Engineer: The target is a KTSC domain-containing protein from Aeromonas: MTTENHIEEQGECLCTLAPAGTAGLEGYVEGEKYQYQRMSHDKHGKPYYRMFPSDEWPDYYETCGVSDFNRHFKAVDKESKA

The starting antibody Fv, numbered sequentially along each chain, is: VH: EVQLVESGGGLVQPGGSLRLSCAASGFTVDGHGMHWVRQAPGKGLEWVAYIHVDLADISYADSVKGRFTISADTSKNTAYLQMNSLRAEDTAVYYCARPMDVKRPGGSTRHTQTPAYWGQGTLVTVSS VL: DIQMTQSPSSLSASVGDRVTITCRASQSISSSVAWYQQKPGKAPKLLIYSAKKLESGVPSRFSGSRSGTDFTLTISSLQPEDFATYYCQQNYLNSSTFGQGTKVEIK

The two are predicted to dock like this:
């Protein structure tokens, strides 16, 4: 394992259930698509997601854990590094 | 008040090593990102590296990969840039920079990488 | 890598002039552009983020705009303190690149 985090998967996801502020996720609309990146680990070794809620500010992102991502989103166009 | 102070610059021979420090105050390093950006004399800005401790997020410019290592010591609230195998083209003023504040309500889950708070810079000269 | 082609490399202007500086991205980057001002011997200062949003404490004579992959910084009425070098920066999806800079000089 390197000290450098990796993008394990990235692409578009579909919002299947609006989070409405759950886990700090705001501005996501059910039925809309968003860019995301799945990151290999945080400082505790846990994978997490970067969620990009605005096409108008793509250097801004929000983070959430795997369970919150799976509750609210579904990857639809993804690239992964196996 | 957010403040960043770089130190550790100096004269070094090609192939040598140098460690730069970025002492931070007014915020905790582990919850924010930190950049290193350099500027060769009379030239433009070049992004070098980024770290976010809590997210374990580290990235490097292609020009420095394998030679430079960014790190942080949260107990000293300080970020570092270890520079190995230095070359003449690494001669520059090195700045550390912290991302801008996010102007949305919310906790530690909201991020941007756009640098907004900069130190004064420290000069690194790589010369034989 | 995403290239940011900034123009002009320098310009001469008088106090009160309207100044326009452009950057072109080599690919679509949405609005992921920031603009910086740098004076000699000083660190850069953030002016504009997200292509058109004004950073806190920056005078309203500075504005930014986007048309496709073309980005513009405008100073509506140049002031004596605005003579400096200006840089665009892209921060699109884990990459970062600065433009080459534009030096704004007294005419």

Where do they meet?

Analyst: All structures and binding effects here are computed predictions; none is measured. I label antibody residues heavy or light; the rest are the target's. Heavy CDR3 pairs backbones with the Tyr61–Thr63 strand and reaches acidic Glu26 and Glu62. Heavy CDR2 meets Asn5, Lys43, Tyr48 and Arg50, while the light chain covers the Glu56–Asp59 loop.

Engineer: What does heavy p.Val53Glu with light p.Ser30Thr/p.Ser50Phe/p.Lys52Phe do?

Analyst: It is predicted to be neutral. Light Phe50 extends packing from Trp57 to Asp59 and Tyr60, while light Thr30 loses serine's hydrogen bond to Asp55. The starting design remains the current lead.

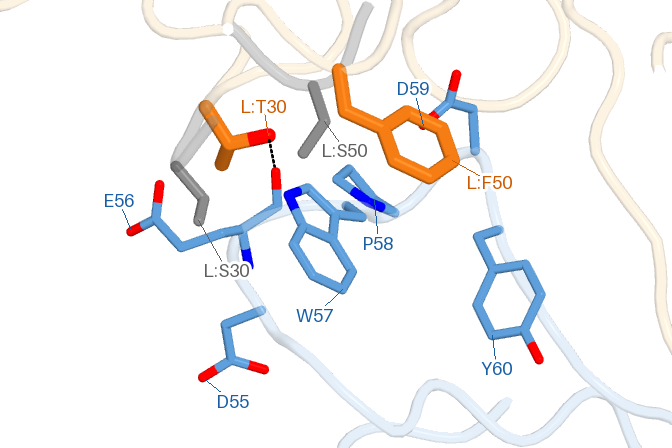
Light p.Ser30Thr/p.Ser50Phe, old side chains gray and new orange, beside target Asp55–Tyr60 in blue. Here and below, any dashes link polar atoms that lie close in one sampled model; a bond that most other predictions lack is treated as absent in the text.

Engineer: And heavy p.Thr112Val with light p.Leu93Met?

Analyst: Predicted affinity hardly changes. Lacking a hydroxyl, heavy Val112 trades a hydrogen bond to Asp59's backbone for packing. Light Met93 adds Gln35 and Gln37 contacts. Neither mutation is kept.

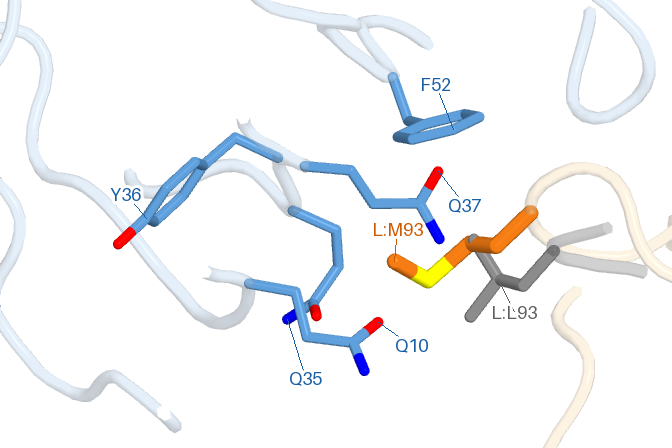
Light p.Leu93Met near target Gln35, Gln37 and Phe52.

Engineer: Heavy p.Val102Trp with light p.Lys52Asp?

Analyst: Predicted binding is much weaker, and no reliable complex emerges. Heavy Val102 rests against Tyr60, where tryptophan may be too bulky, though the light mutation could contribute.

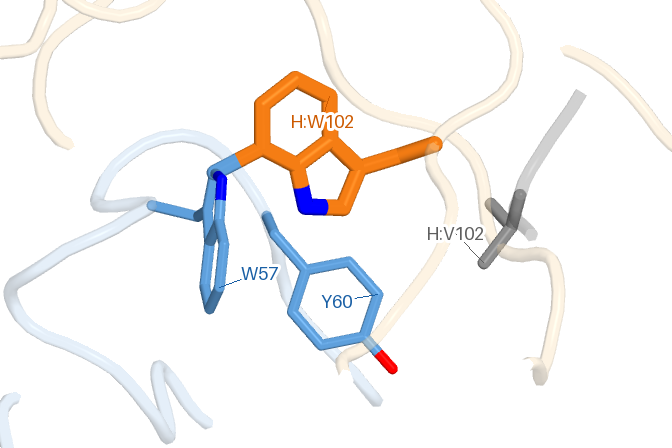
Heavy p.Val102Trp with target Trp57 and Tyr60.

Engineer: What about heavy p.His111Tyr with light p.Tyr49Glu?

Analyst: Predicted affinity increases, making this mutant the current lead. Heavy Tyr111 preserves histidine's backbone pairing and packing with Tyr61. Light Glu49 still touches Trp57 and adds a hydrogen bond to Tyr60, whose hydroxyl suits a carboxylate. Either mutation could be responsible.

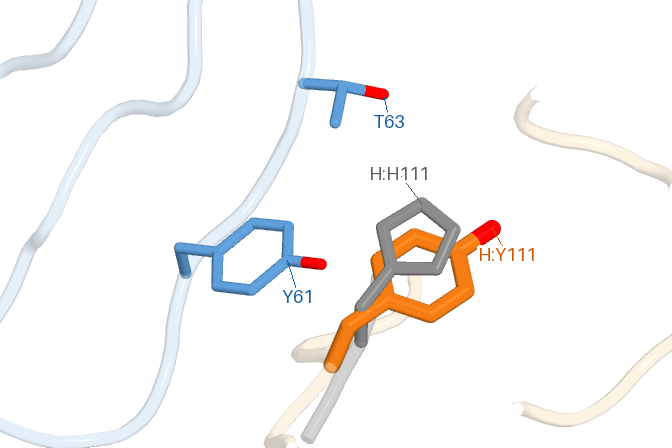
Heavy p.His111Tyr beside target Tyr61 and Thr63.

Engineer: Heavy p.Ile58Arg with light p.Lys53Ile?

Analyst: The pair is predicted to be very damaging. Heavy Arg58 loses isoleucine's Met1 packing and backbone bond to Asn5, and uncharged light Ile53 cannot keep lysine's salt bridge to Glu56.

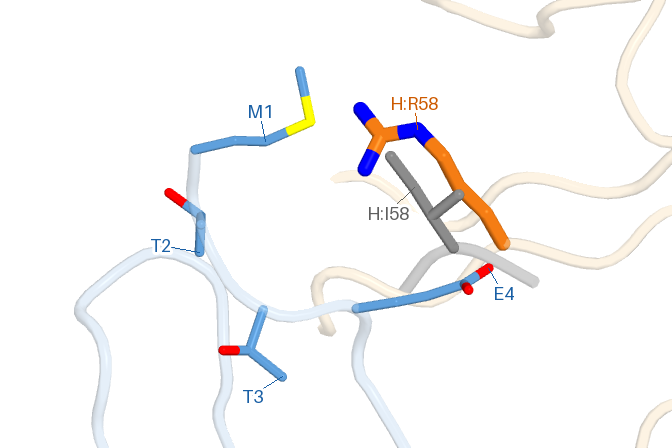
Heavy p.Ile58Arg near target Met1–Glu4.

Engineer: How does light p.Glu49Tyr/p.Leu93Gly fare?

Analyst: It is predicted to be tolerated, without displacing the current lead. Light Tyr49 loses the Tyr60 hydrogen bond, and light Gly93 gives up Gln37 and Phe52, suggesting these contacts are dispensable.

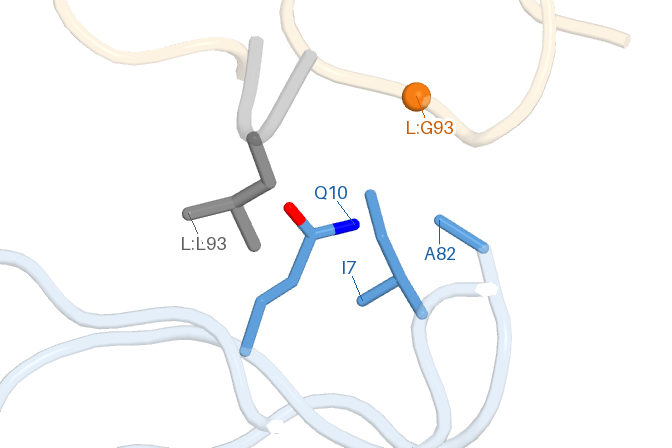
Light p.Leu93Gly near target Ile7 and Gln10, with the old binder overlaid on the new pose.

Engineer: Heavy p.Val53Met/p.Tyr111Met with light p.Ser32Lys/p.Asn94Phe?

Analyst: Predicted affinity decreases sharply. Light Lys32 loses serine's hydrogen bond to Asp59, but heavy Met111 retains the Tyr61 contacts and light Phe94 adds packing, so the contacts explain little.

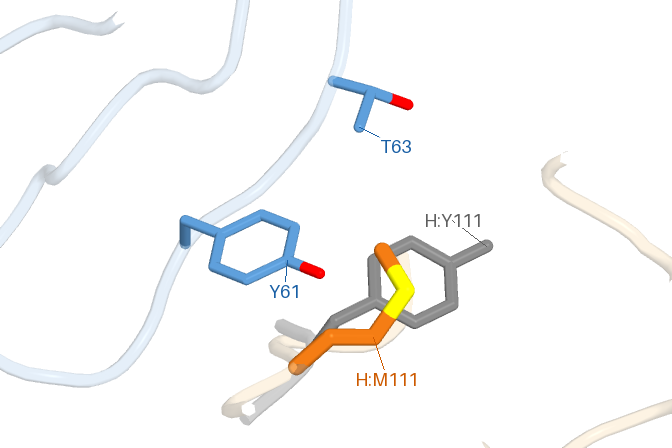
Heavy p.Tyr111Met beside target Tyr61 and Thr63.

Engineer: And heavy p.Ser108Gln with light p.Ser32Arg/p.Asn91Asp/p.Leu93Ile?

Analyst: This mutant is predicted to be strongly deleterious. Heavy Gln108 loses serine's hydrogen bonds to Glu26. Meanwhile Asp59 loses its bond with light Ser32 and faces light Asp91, which probably repels it.

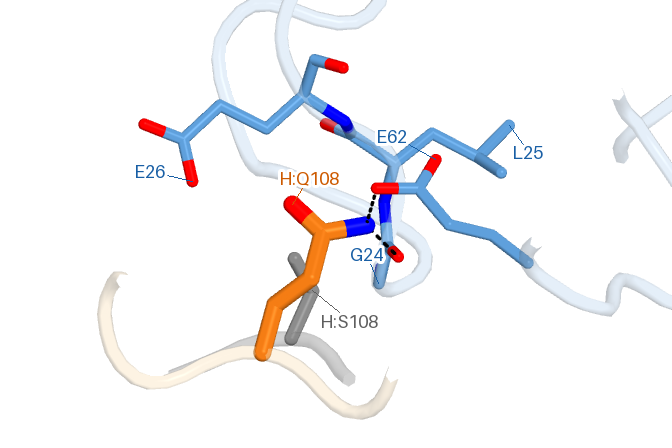
Heavy p.Ser108Gln among target Gly24–Glu26 and Glu62.

Engineer: Heavy p.Tyr50Ile/p.Ile58Lys?

Analyst: Predicted binding is far weaker, and the antibody shifts. Heavy Lys58 leaves Met1 and Asn5 for a backbone bond to Arg50, while heavy Ile50 loses tyrosine's glancing contact with Tyr61.

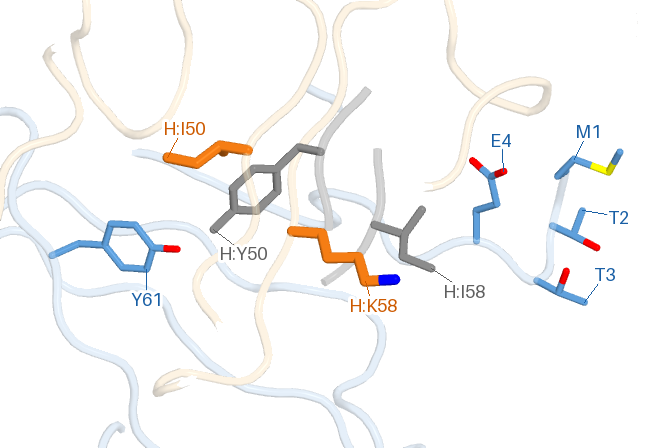
Heavy p.Tyr50Ile/p.Ile58Lys with target Met1–Glu4 and Tyr61.

Engineer: What about heavy p.Leu55Tyr with light p.Tyr92Leu?

Analyst: That is predicted to be highly damaging, leaving the antibody's placement uncertain. Heavy Leu55 brushes Tyr48, Tyr61 and Thr63, where tyrosine's hydroxyl might fit poorly. Light Tyr92 only grazes Gln35, but its loss may matter too.

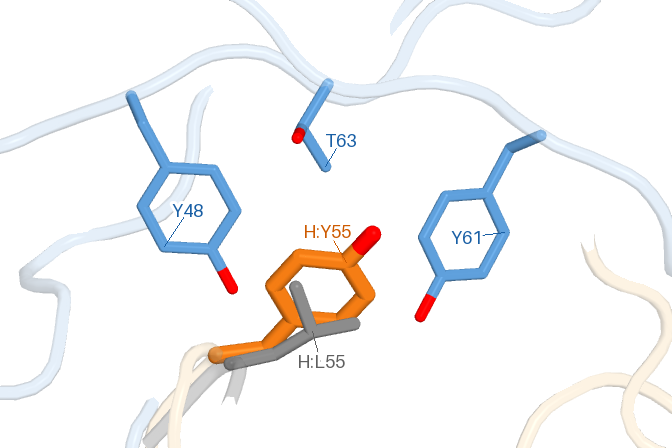
Heavy p.Leu55Tyr among target Tyr48, Tyr61 and Thr63.

Engineer: Heavy p.Ile58Phe with light p.Ser30Glu/p.Ser32Trp/p.Asn91Ser?

Analyst: Predicted affinity decreases greatly. Both aromatics find packing, but heavy Phe58 loses the Asn5 backbone bond, light Trp32 the Asp59 hydrogen bond, and light Ser91 the Asp59 packing.

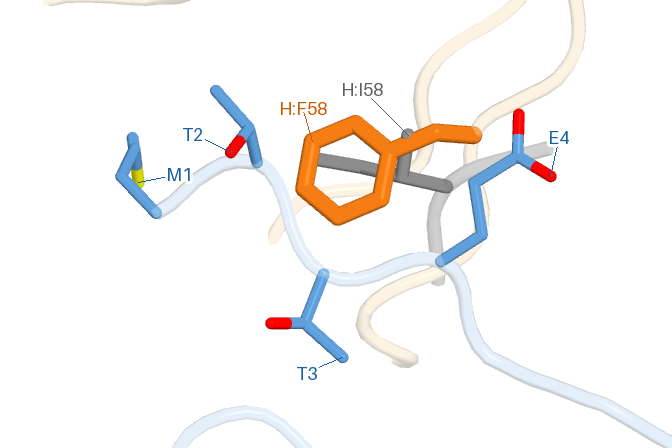
Heavy p.Ile58Phe near target Met1–Glu4.

Engineer: Heavy p.Thr112Asn with light p.Ser32Thr?

Analyst: These are predicted to be neutral and are not kept. Heavy Asn112 hydrogen-bonds to Tyr60 instead of Asp59. Light Thr32 also loses its Asp59 bond, so that loss alone probably cannot explain the results with larger residues there.

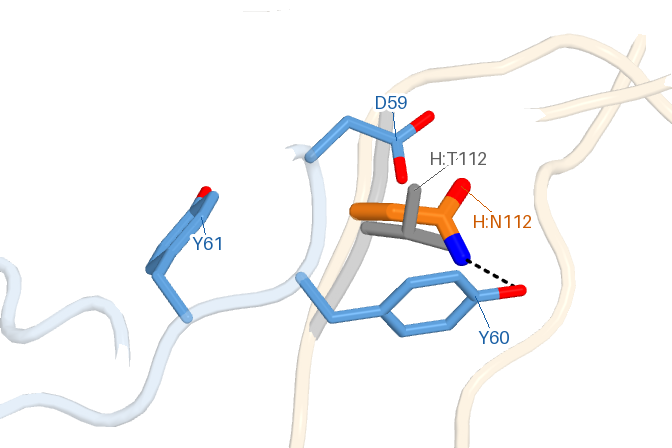
Heavy p.Thr112Asn beside target Asp59–Tyr61.

Engineer: And heavy p.His52Phe/p.Val102Ile/p.Arg104Leu/p.Gln113Arg?

Analyst: Predicted binding is stronger, and this becomes the current lead. Heavy Ile102 and Leu104 maintain packing against Tyr60 and Glu26 respectively, heavy Phe52 newly grazes Tyr61, and heavy Arg113 makes no lasting contact. Heavy Asp54 and Leu55 regain backbone bonds to Lys43 and Asn5, while heavy Ile58 releases Asn5. Heavy CDR2 may sit better, but no single mutation can be credited.

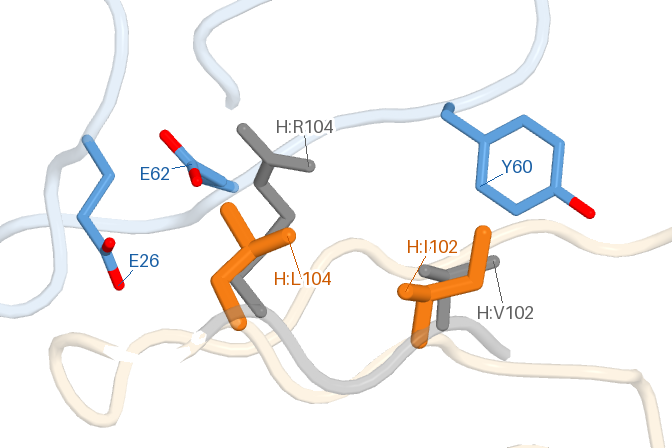
Heavy p.Val102Ile/p.Arg104Leu with target Glu26, Tyr60 and Glu62.

Engineer: Heavy p.Val53Ile/p.Leu55Ile/p.Tyr111Pro with light p.Ser32Asp?

Analyst: The combination is predicted to be severely deleterious, and the pose moves. Heavy Pro111 loses the Tyr61 pairing, plausibly because proline lacks an amide hydrogen. Heavy Ile55 loses leucine's backbone bonds, and light Asp32 brings negative charge beside Asp59.

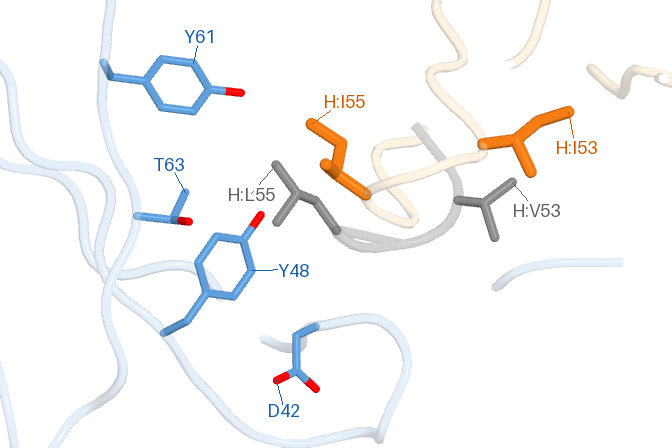
Heavy p.Val53Ile/p.Leu55Ile with target Asp42, Tyr48, Tyr61 and Thr63.

Engineer: What about heavy p.Gly107Lys/p.Tyr111Trp/p.Thr112Arg with light p.Ser50Val?

Analyst: Predicted affinity decreases steeply, with no dependable structure. Larger side chains may crowd the heavy loop's contacts with Glu26, Tyr61 and Asp59, and light Val50 lacks serine's hydroxyl for bonding to Asp59.

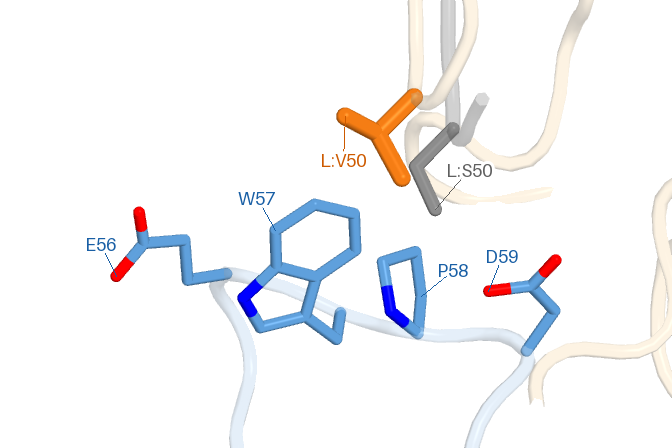
Light p.Ser50Val beside target Glu56–Asp59.

Engineer: Heavy p.Leu55Arg/p.Ala56Arg/p.Gly107His/p.Ser108Glu?

Analyst: Predicted binding is much weaker, and the arrangement is unresolved. The arginines replace nonpolar residues lying against Tyr48 and His41, and heavy Glu108 may repel Glu26 and Glu62, serine's hydrogen-bond partners.

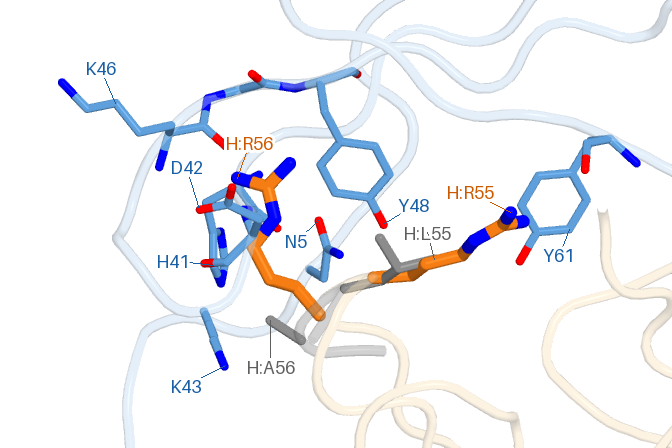
Heavy p.Leu55Arg/p.Ala56Arg overlaid on the earlier design's pose, near target Asn5, His41, Lys43 and Tyr48.

Engineer: Heavy p.Val53Ile/p.Tyr111Ser?

Analyst: This is predicted to be very damaging, with no convincing complex. Heavy Val53 only skims Lys43, so I suspect the loss of heavy Tyr111's ring against Tyr61 and Thr63.

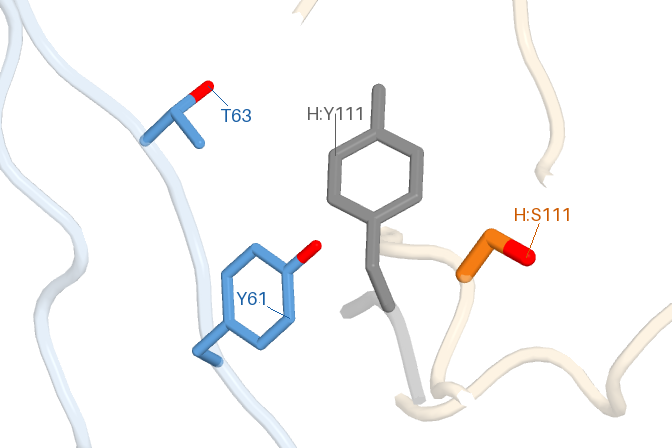
Heavy p.Tyr111Ser overlaid on the earlier design's pose, beside target Tyr61 and Thr63.

Engineer: Heavy p.Val53Ile/p.Leu55Phe?

Analyst: Predicted affinity is about the same, so the current lead stays. Heavy Phe55 keeps leucine's backbone bonds and its Tyr48 and Thr63 packing. Heavy Ile53 appears tolerated here, which further implicates heavy Ser111 in the previous mutant.

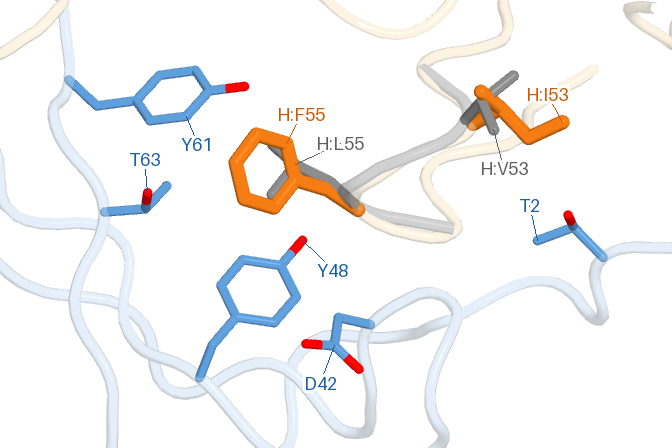
Heavy p.Val53Ile/p.Leu55Phe with target Thr2, Tyr48, Tyr61 and Thr63.

Engineer: Which design is best overall?

Analyst: The one combining heavy p.His52Phe/p.Val102Ile/p.Arg104Leu/p.His111Tyr/p.Gln113Arg with light p.Tyr49Glu. Its interface is confidently modelled, and predicted binding is far stronger than at the start. Its sequence is: VH: EVQLVESGGGLVQPGGSLRLSCAASGFTVDGHGMHWVRQAPGKGLEWVAYIFVDLADISYADSVKGRFTISADTSKNTAYLQMNSLRAEDTAVYYCARPMDIKLPGGSTRYTRTPAYWGQGTLVTVSS VL: DIQMTQSPSSLSASVGDRVTITCRASQSISSSVAWYQQKPGKAPKLLIESAKKLESGVPSRFSGSRSGTDFTLTISSLQPEDFATYYCQQNYLNSSTFGQGTKVEIK

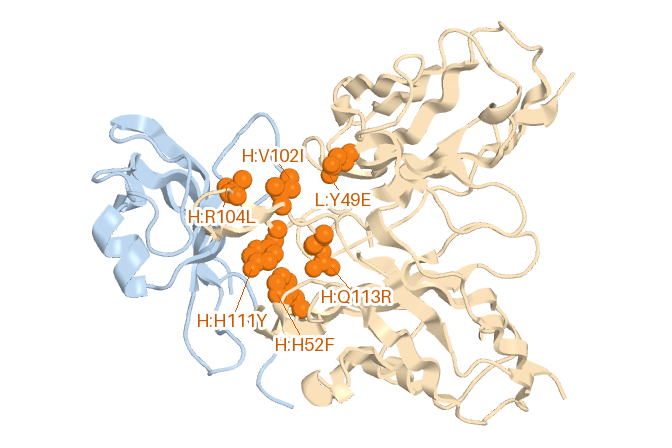
The final complex, target pale blue and antibody pale orange, with side chains changed from the start as orange spheres.

Engineer: What does this target want from a binder?

Analyst: The predictions favor backbone pairing with Tyr61, supported by a ring such as heavy Tyr111, and aliphatic packing against Tyr60 from heavy position 102. Compact heavy Gly106, Gly107 and Ser108 hydrogen-bond to Glu26, while heavy Arg110 pairs with Glu62. Acidic heavy Asp54 and Asp57 complement Lys43 and Arg50, and heavy position 55 accepts leucine or phenylalanine against Tyr48. Small polar residues suit Asp59, notably light Ser32, light Ser50 and heavy Thr112, and basic light Lys53 matches Glu56.

They disfavor acids beside Asp59 or Glu26, bulk at light position 32, tryptophan at heavy position 102, proline or serine at heavy position 111, and arginine, lysine or phenylalanine at heavy position 58. Every mutant combines several mutations, so each preference remains an inference.